Q: How does a binder grip a site crowded with lysines and arginines, with scattered nonpolar patches and exposed strand backbone between them? That is the problem posed by 30S ribosomal protein S17 from unclassified Candidatus Micrarchaeota.

The target reads: MGPFEKGEKAKVNKCEDRNCPVHGSLRTRGAILEGVVVSTKPKSTAVIQLDYYRKVKKYDRLEKRRGRLSVHVPACMVAVVGDRITVMECRKVSKTKSHVLLQKGKG

The starting 65-residue minibinder reads: PSEYIRKMREVMRRARRLAREIGVDESEAVRNALGAWIEQGGKSPEEAIERARETLEEIKRRRSQ

The predicted pose of the binder on its target:
């Protein structure tokens, strides 16, 4: 398998984003997270809603909480507000981003 | 590297370690630790992990019932 032909299966030449896990040099690792896109206004970025729980000691309860996380959107992918996406930890790609979009789905 | 990302990565690293210690899913641990850290404005990884430990231990306890 030649180096160039392997890149063609991953749409080499249609994505010049060095931070693309398929076409660039971005390695992904660690935890996989899911969230719903709430904003795509930042360049190459989706802001997702991250749902989690917090124990409230006073009431011995679990409360559902929501936070926001900025993730990188590779140039070959599109995120739309309302999309449920899967993201994975990667190296720092900007001052606020250390995750990258892997796939869309589940919603 | 930015201080925000450095702390974020520390939170994620410690959350994965915490998941192994407690015996819960790594993605669940990271989600809860990141959420707690973001909620406090991205300031203290230590406080975020402490909150996450309490939450994850409670979640695990309820699942074993």
């Amino acid at each position: 398998m030649g180096p160039f032909e392997k890149g063609e299966k991953a749409k080499v030449n249609k994505c010049e984003d060095r931070n693309c896990p398929v076409h660039g040099s971005l390695r992904t690792r660690g935890a996989i997270l899911e969230g719903v896109v709430v904003s795509t206004k930042p360049k190459s970025t989706a802001v997702i809603q991250l749902d989690y729980y917090r124990k409230v000691k006073k009431y011995d309860r679990l409360e559902k909480r929501r936070g926001r996380l900025s993730v990188h959107v590779p140039a070959c992918m599109v995120a739309v507000v309302g999309d449920r996406i899967t993201v994975m930890e990667c190296r720092k790609v900007s001052k606020t981003k250390s995750h990258v979009l892997l796939q869309k789905g589940k919603g | 590297p930015s201080e925000y990302i450095r702390k974020m990565r520390e939170v994620m690293r410690r959350a994965r370690r915490l998941a192994r210690e407690i015996g819960v899913d790594e993605s669940e641990a990271v989600r809860n630790a990141l959420g707690a850290w973001i909620e406090q404005g991205g300031k203290s990884p230590e406080e975020a992990i402490e909150r996450a430990r309490e939450t994850l231990e409670e979640i695990k306890r309820r699942r074993s019932q």

A: Its three helices offer salt bridges, hydrogen bonds and nonpolar packing. All structures and outcomes here are computed, not measured. Each variant is built on, and compared with, the baseline, the best design so far.

Q: Binder Ser2 hydrogen-bonds to the backbone of target Lys95. Arg31 lies against target Leu50 and Asp51, bonding to the latter's backbone, and Leu34 grazes target Leu33 and His99. Is Ser2Tyr with Arg31Met and Leu34Lys tighter, looser or the same?

A: Far looser, by prediction. No reliable bound structure emerges, so contacts cannot assign blame.

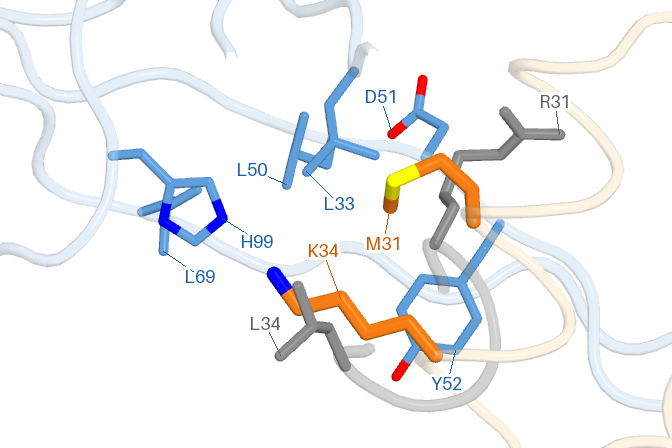
Arg31Met and Leu34Lys near target Leu33, Leu50 and Asp51, with old side chains gray, new ones orange and target residues blue. These views use one predicted model apiece and draw its polar contacts as dashes; the discussion ignores those that don't recur across predictions.

Q: Ser2 has that backbone bond, and binder Arg61 brushes target Asp60. What happens with Ser2Asp and Arg61Lys?

A: Predicted binding improves, making this the baseline. Asp2 forms a salt bridge with target Lys92, Lys61 has no lasting contact, and binder Leu34 now meets target Leu69. A carboxylate plausibly suits this lysine-rich target loop, though the mutations come as a pair.

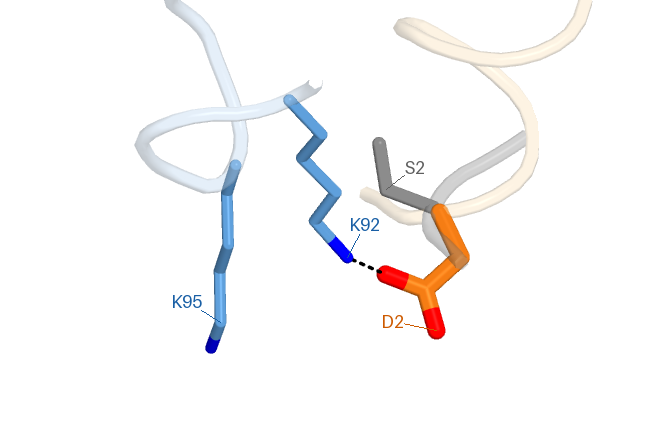
Ser2Asp beside target Lys92 and Lys95.

Q: Binder Arg16 forms a salt bridge with target Glu89. Your call on Arg16Lys: keep, cut or indifferent?

A: Cut; modelled binding worsens. Lysine retains the bridge, so the contacts leave the loss unexplained.

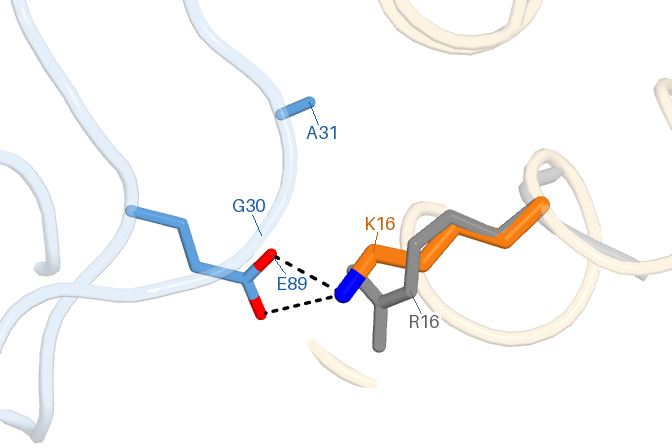
Arg16Lys with target Gly30, Ala31 and Glu89.

Q: Binder Arg9 hydrogen-bonds to the target's Ser98 and Cys90 backbone, Ala36 grazes target Tyr52, and Ile59 rests on target Tyr53 and Leu62. Your verdict on Arg9Phe, Ala36Glu and Ile59Ala?

A: Looser, as computed. Phe9 lies against target Arg91, Lys92 and Ser98, and Glu36 meets target Tyr52 and pairs with Arg54, but Ala59 hardly reaches Leu62. Binder Arg31 loses its backbone bond and Leu34 its packing. These losses, with Arg9's bonds, may outweigh the gains.

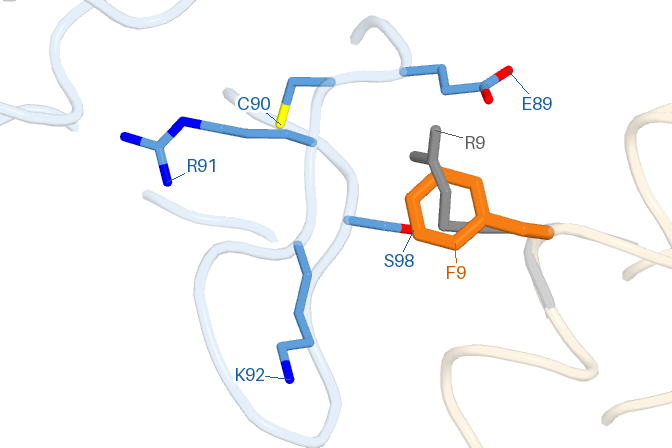
Arg9Phe among target Cys90, Arg91, Lys92 and Ser98.

Q: What happens when Arg9Leu alone replaces that hydrogen-bonding arginine?

A: Binding is expected to deteriorate. Leucine only skims target Glu89, Cys90 and Ser98. Its side chain cannot donate hydrogen bonds, which may matter in this baseline.

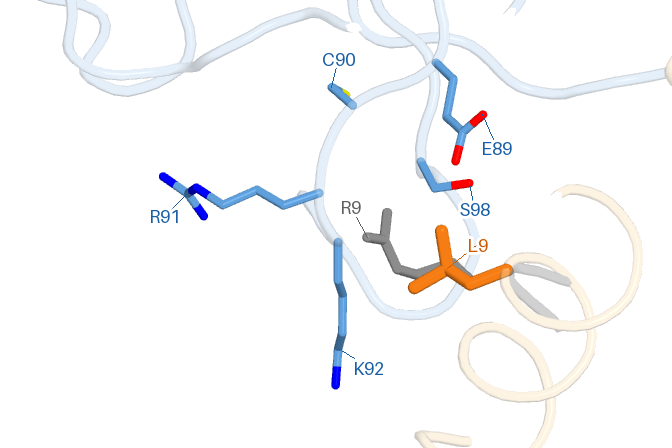
Arg9Leu near target Glu89, Cys90 and Ser98.

Q: Binder Glu39 bonds to target Tyr52 and bridges to Arg54 and Arg65. Binder Glu58 pairs with target Lys55 and touches Leu62, close to the like-charged Asp60. Keep or cut Glu39Lys with Glu58Ala?

A: Cut; predicted binding is far worse, with no dependable placement of the binder. Removing both acids and putting lysine near the target's arginines probably spoils the charge match.

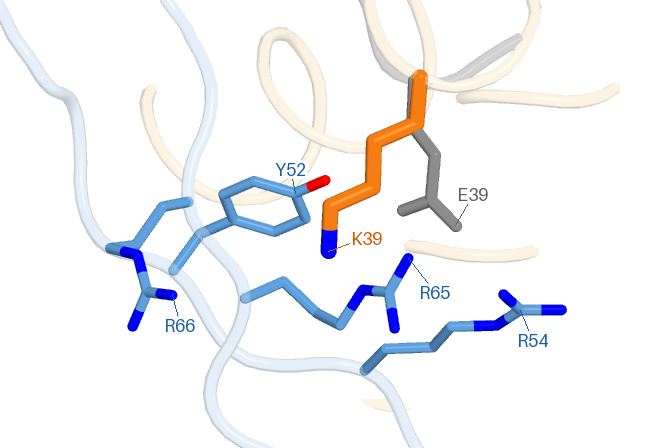
Glu39Lys laid onto the baseline's pose, near target Tyr52, Arg54 and Arg65.

Q: Binder Arg62 bonds to the target's Asp60 backbone and leans on its Leu62. Is Arg62Met tighter, looser or the same?

A: About the same in the prediction, so the baseline stays. Methionine keeps the packing, and binder Asn32 gains contact with target Tyr52. The lost hydrogen bond seems dispensable.

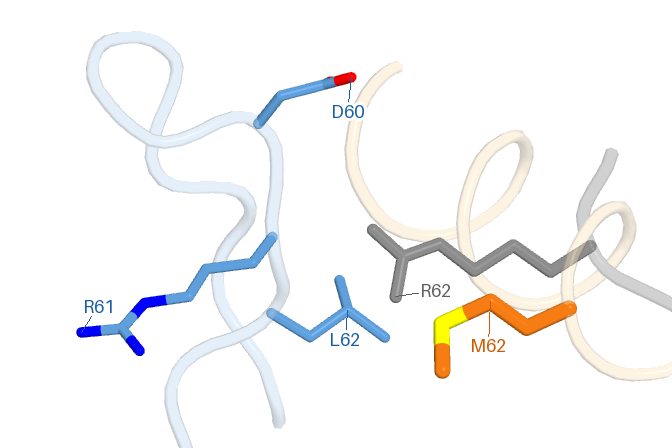
Arg62Met beside target Asp60, Arg61 and Leu62.

Q: Binder Arg16 pairs with target Glu89, Glu26 brushes target Ala31, and Ser27 bonds to the target's Ile32 backbone. What follows from Arg16Lys, Glu26Arg and Ser27Asn together?

A: Computed binding improves, and this becomes the baseline. Lys16 keeps the bridge, Arg26 grazes target Arg29, and Asn27 both bonds to and nestles against Ile32. Binder Arg9 gains packing with target Arg91, while Leu34 loses target Leu69. Since Arg16Lys alone is unfavorable, one or both companions probably compensate.

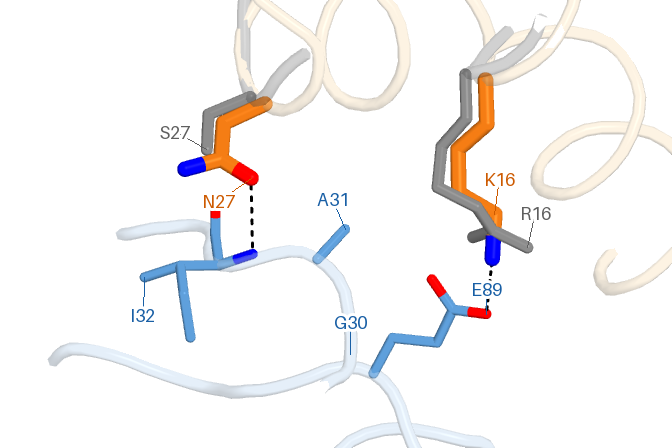
Ser27Asn and Arg16Lys with target Ala31, Ile32 and Glu89.

Q: Binder Lys61 has no stable partner on the target. Keep, cut or indifferent on the reversal, Lys61Arg?

A: Indifferent; predicted binding is about flat, and Lys61 stays. Arginine finds no partner either, suggesting that Ser2Asp accounts for the earlier pair's gain.

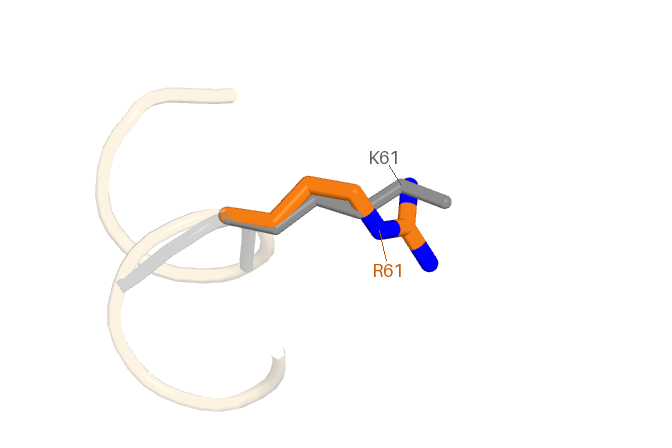
Lys61Arg, with no target residue near enough to draw.

Q: Binder Arg9 now touches target Arg91 as well as bonding to Cys90 and Ser98. Your verdict on Arg9Leu in this baseline?

A: About the same, as modelled, and it is not adopted. Leucine merely brushes target Cys90, Lys92 and Ser98. The value of arginine's bonds apparently depends on the surrounding design, for reasons the contacts do not reveal.

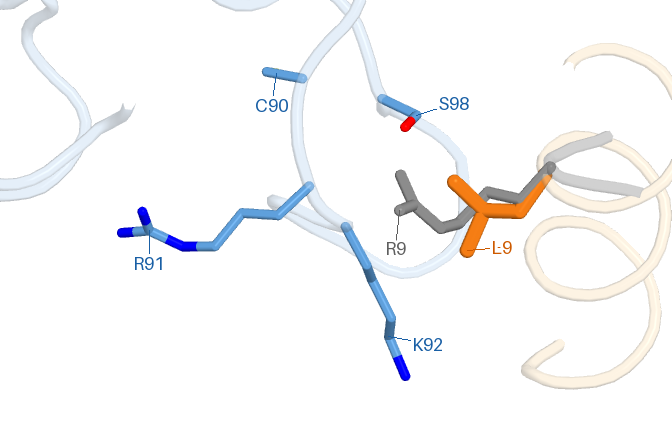
Arg9Leu near target Cys90, Arg91, Lys92 and Ser98.

Q: Binder Arg20, in the first helix, makes no persistent target contact. What happens with Arg20Glu?

A: Binding is expected to stay roughly level, so Arg20 remains. Glutamate also goes unpartnered, and binder Ile59 loses its packing with target Tyr53. Extra negative charge seems to offer little without a nearby partner.

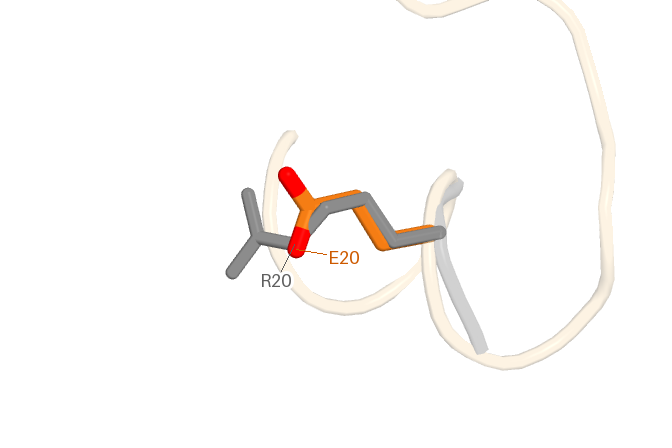
Arg20Glu, with no target residue within drawing range.

Q: Binder Tyr4 rests on target Thr96, Leu34 skims target Leu33, Leu50 and His99, and Glu54 bridges to target Lys57. Your call on Tyr4His, Leu34Met and Glu54Phe?

A: Cut; computed binding worsens. His4 retains Thr96, while Met34 and Phe54 make only glancing contacts. Binder Ile38 gains target Leu69, but Ile59 loses target Tyr53, and binder Arg51 sits near the like-charged target Arg54. The missing salt bridge is a plausible contributor.

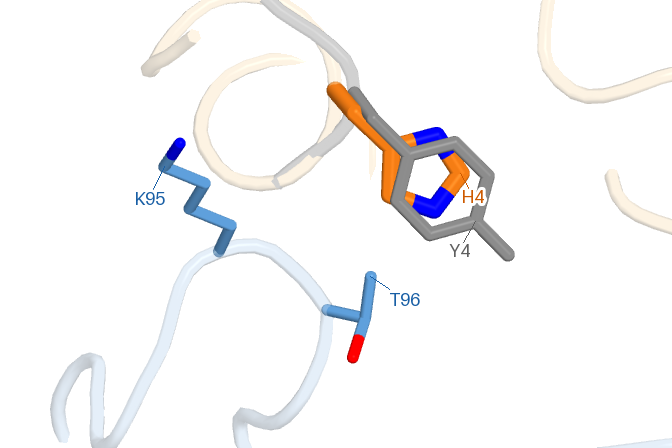
Tyr4His beside target Lys95 and Thr96.

Q: Pro1, at the binder's tip, has no settled target contact. Is Pro1Ser tighter, looser or the same?

A: Tighter, by prediction, and it joins the baseline. Serine only grazes target Lys95, which hardly explains the gain. A more flexible, polar terminus might suit that charged loop.

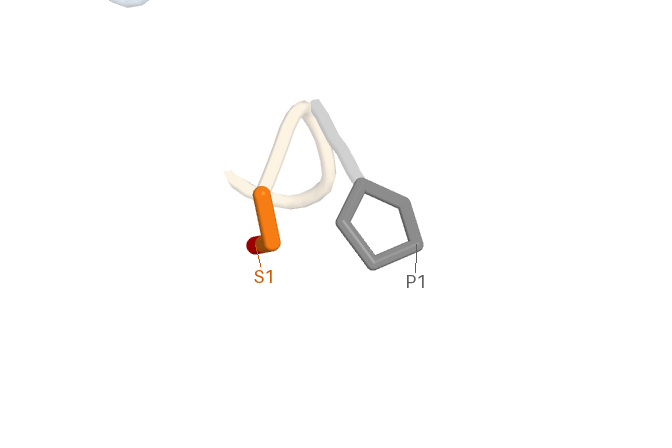
Pro1Ser, with no target residue close enough to show.

Q: Binder Arg9 still holds target Cys90, Arg91 and Ser98; Arg31 holds target Leu50, Asp51 and Tyr52; and Glu54 pairs with target Lys57. What happens with Arg9Asp, Arg31Met and Glu54Tyr?

A: Predicted binding deteriorates sharply. Asp9 has no lasting contact, Met31 meets target Leu33 and Leu50 without the backbone bond, and Tyr54 lies on target Lys55 and Lys57 without a salt bridge. Binder Arg26 gains target Gly30, while Ile59 loses target Tyr53. Packing seems a poor substitute for these polar links taken together.

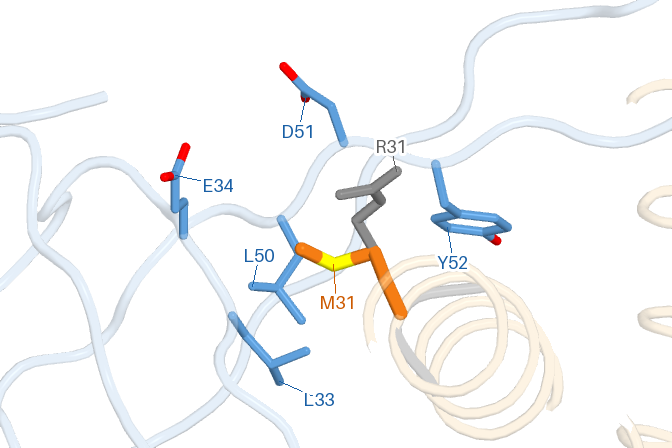
Arg31Met among target Leu33, Leu50, Asp51 and Tyr52.

Q: Binder Met12 sits against target Glu89 and His99, Asn27 bonds to target Ile32, and Glu58 pairs with target Lys55. Keep or cut Met12Pro, Asn27Trp and Glu58Lys?

A: Cut; modelled binding is far worse, and no trustworthy complex results. Proline may disrupt the first helix, tryptophan may crowd the target strand, and lysine may repel Lys55, but their effects cannot be separated.

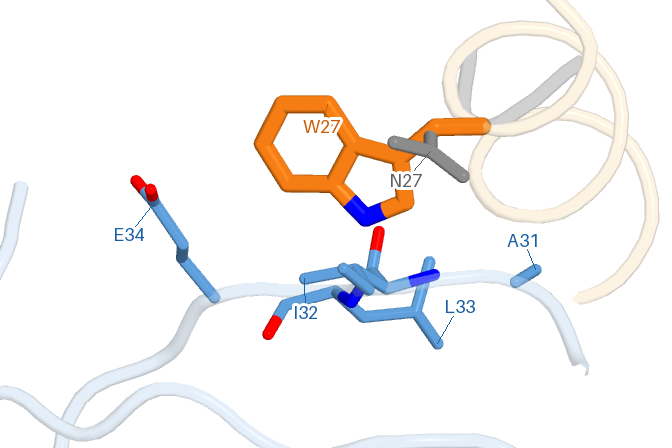
Asn27Trp laid onto the baseline's pose, near target Ala31, Ile32 and Leu33.

Q: Binder Ser1 lightly touches target Lys95. Your verdict on Ser1Leu?

A: Looser, as computed, so serine stays. Leucine also just brushes Lys95, and binder Arg62 loses its packing with target Leu62. A preference for a small polar residue would fit serine beating both proline and leucine, though the contacts do not establish it.

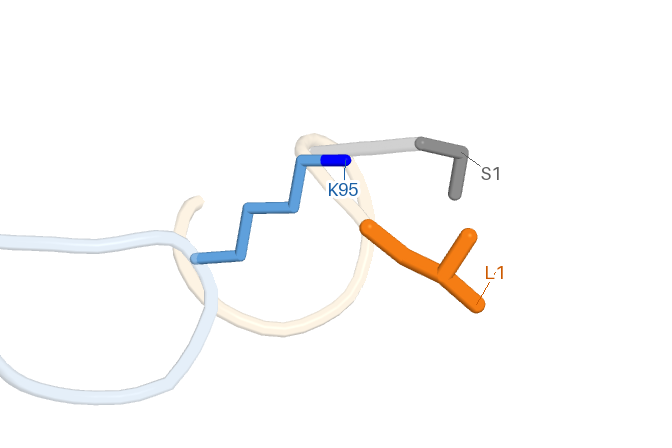
Ser1Leu beside target Lys95.

Q: Which design comes out best overall?

A: The one carrying Pro1Ser, Ser2Asp, Arg16Lys, Glu26Arg, Ser27Asn and Arg61Lys. It is predicted to bind far better than the start, with a confidently modelled interface.

Its sequence is: SDEYIRKMREVMRRAKRLAREIGVDRNEAVRNALGAWIEQGGKSPEEAIERARETLEEIKKRRSQ

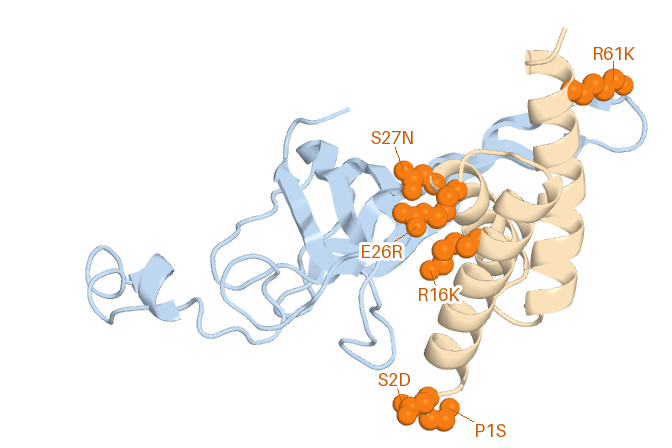
The whole final complex, with the target pale blue, the binder pale orange and side chains that differ from the start as orange spheres.

Q: What does this target want from a binder?

A: The predictions favor acids placed directly against its basic residues: Asp2 at target Lys92, Glu39 at target Arg54 and Arg65, Glu54 at target Lys57, and Glu58 at target Lys55. The favored design also offers target Glu89 a positive residue at position 16, and reaches the target backbone through polar Asn27, Arg31, Asn32 and Thr55. Binder Tyr4, Ile5, Met8, Met12, Val30 and Ile59 supply largely nonpolar packing. Most of these roles rest on modelled contacts or combined mutations.

Serine is preferred at binder position 1, and arginine is the safest choice at 9, although leucine passes in one background. Positions 20, 61 and 62 tolerate the mutations tried. The predictions discourage combinations that remove or reverse paired acids, trade several polar links for nonpolar contact, or put proline within a helix and bulk against the target's strand.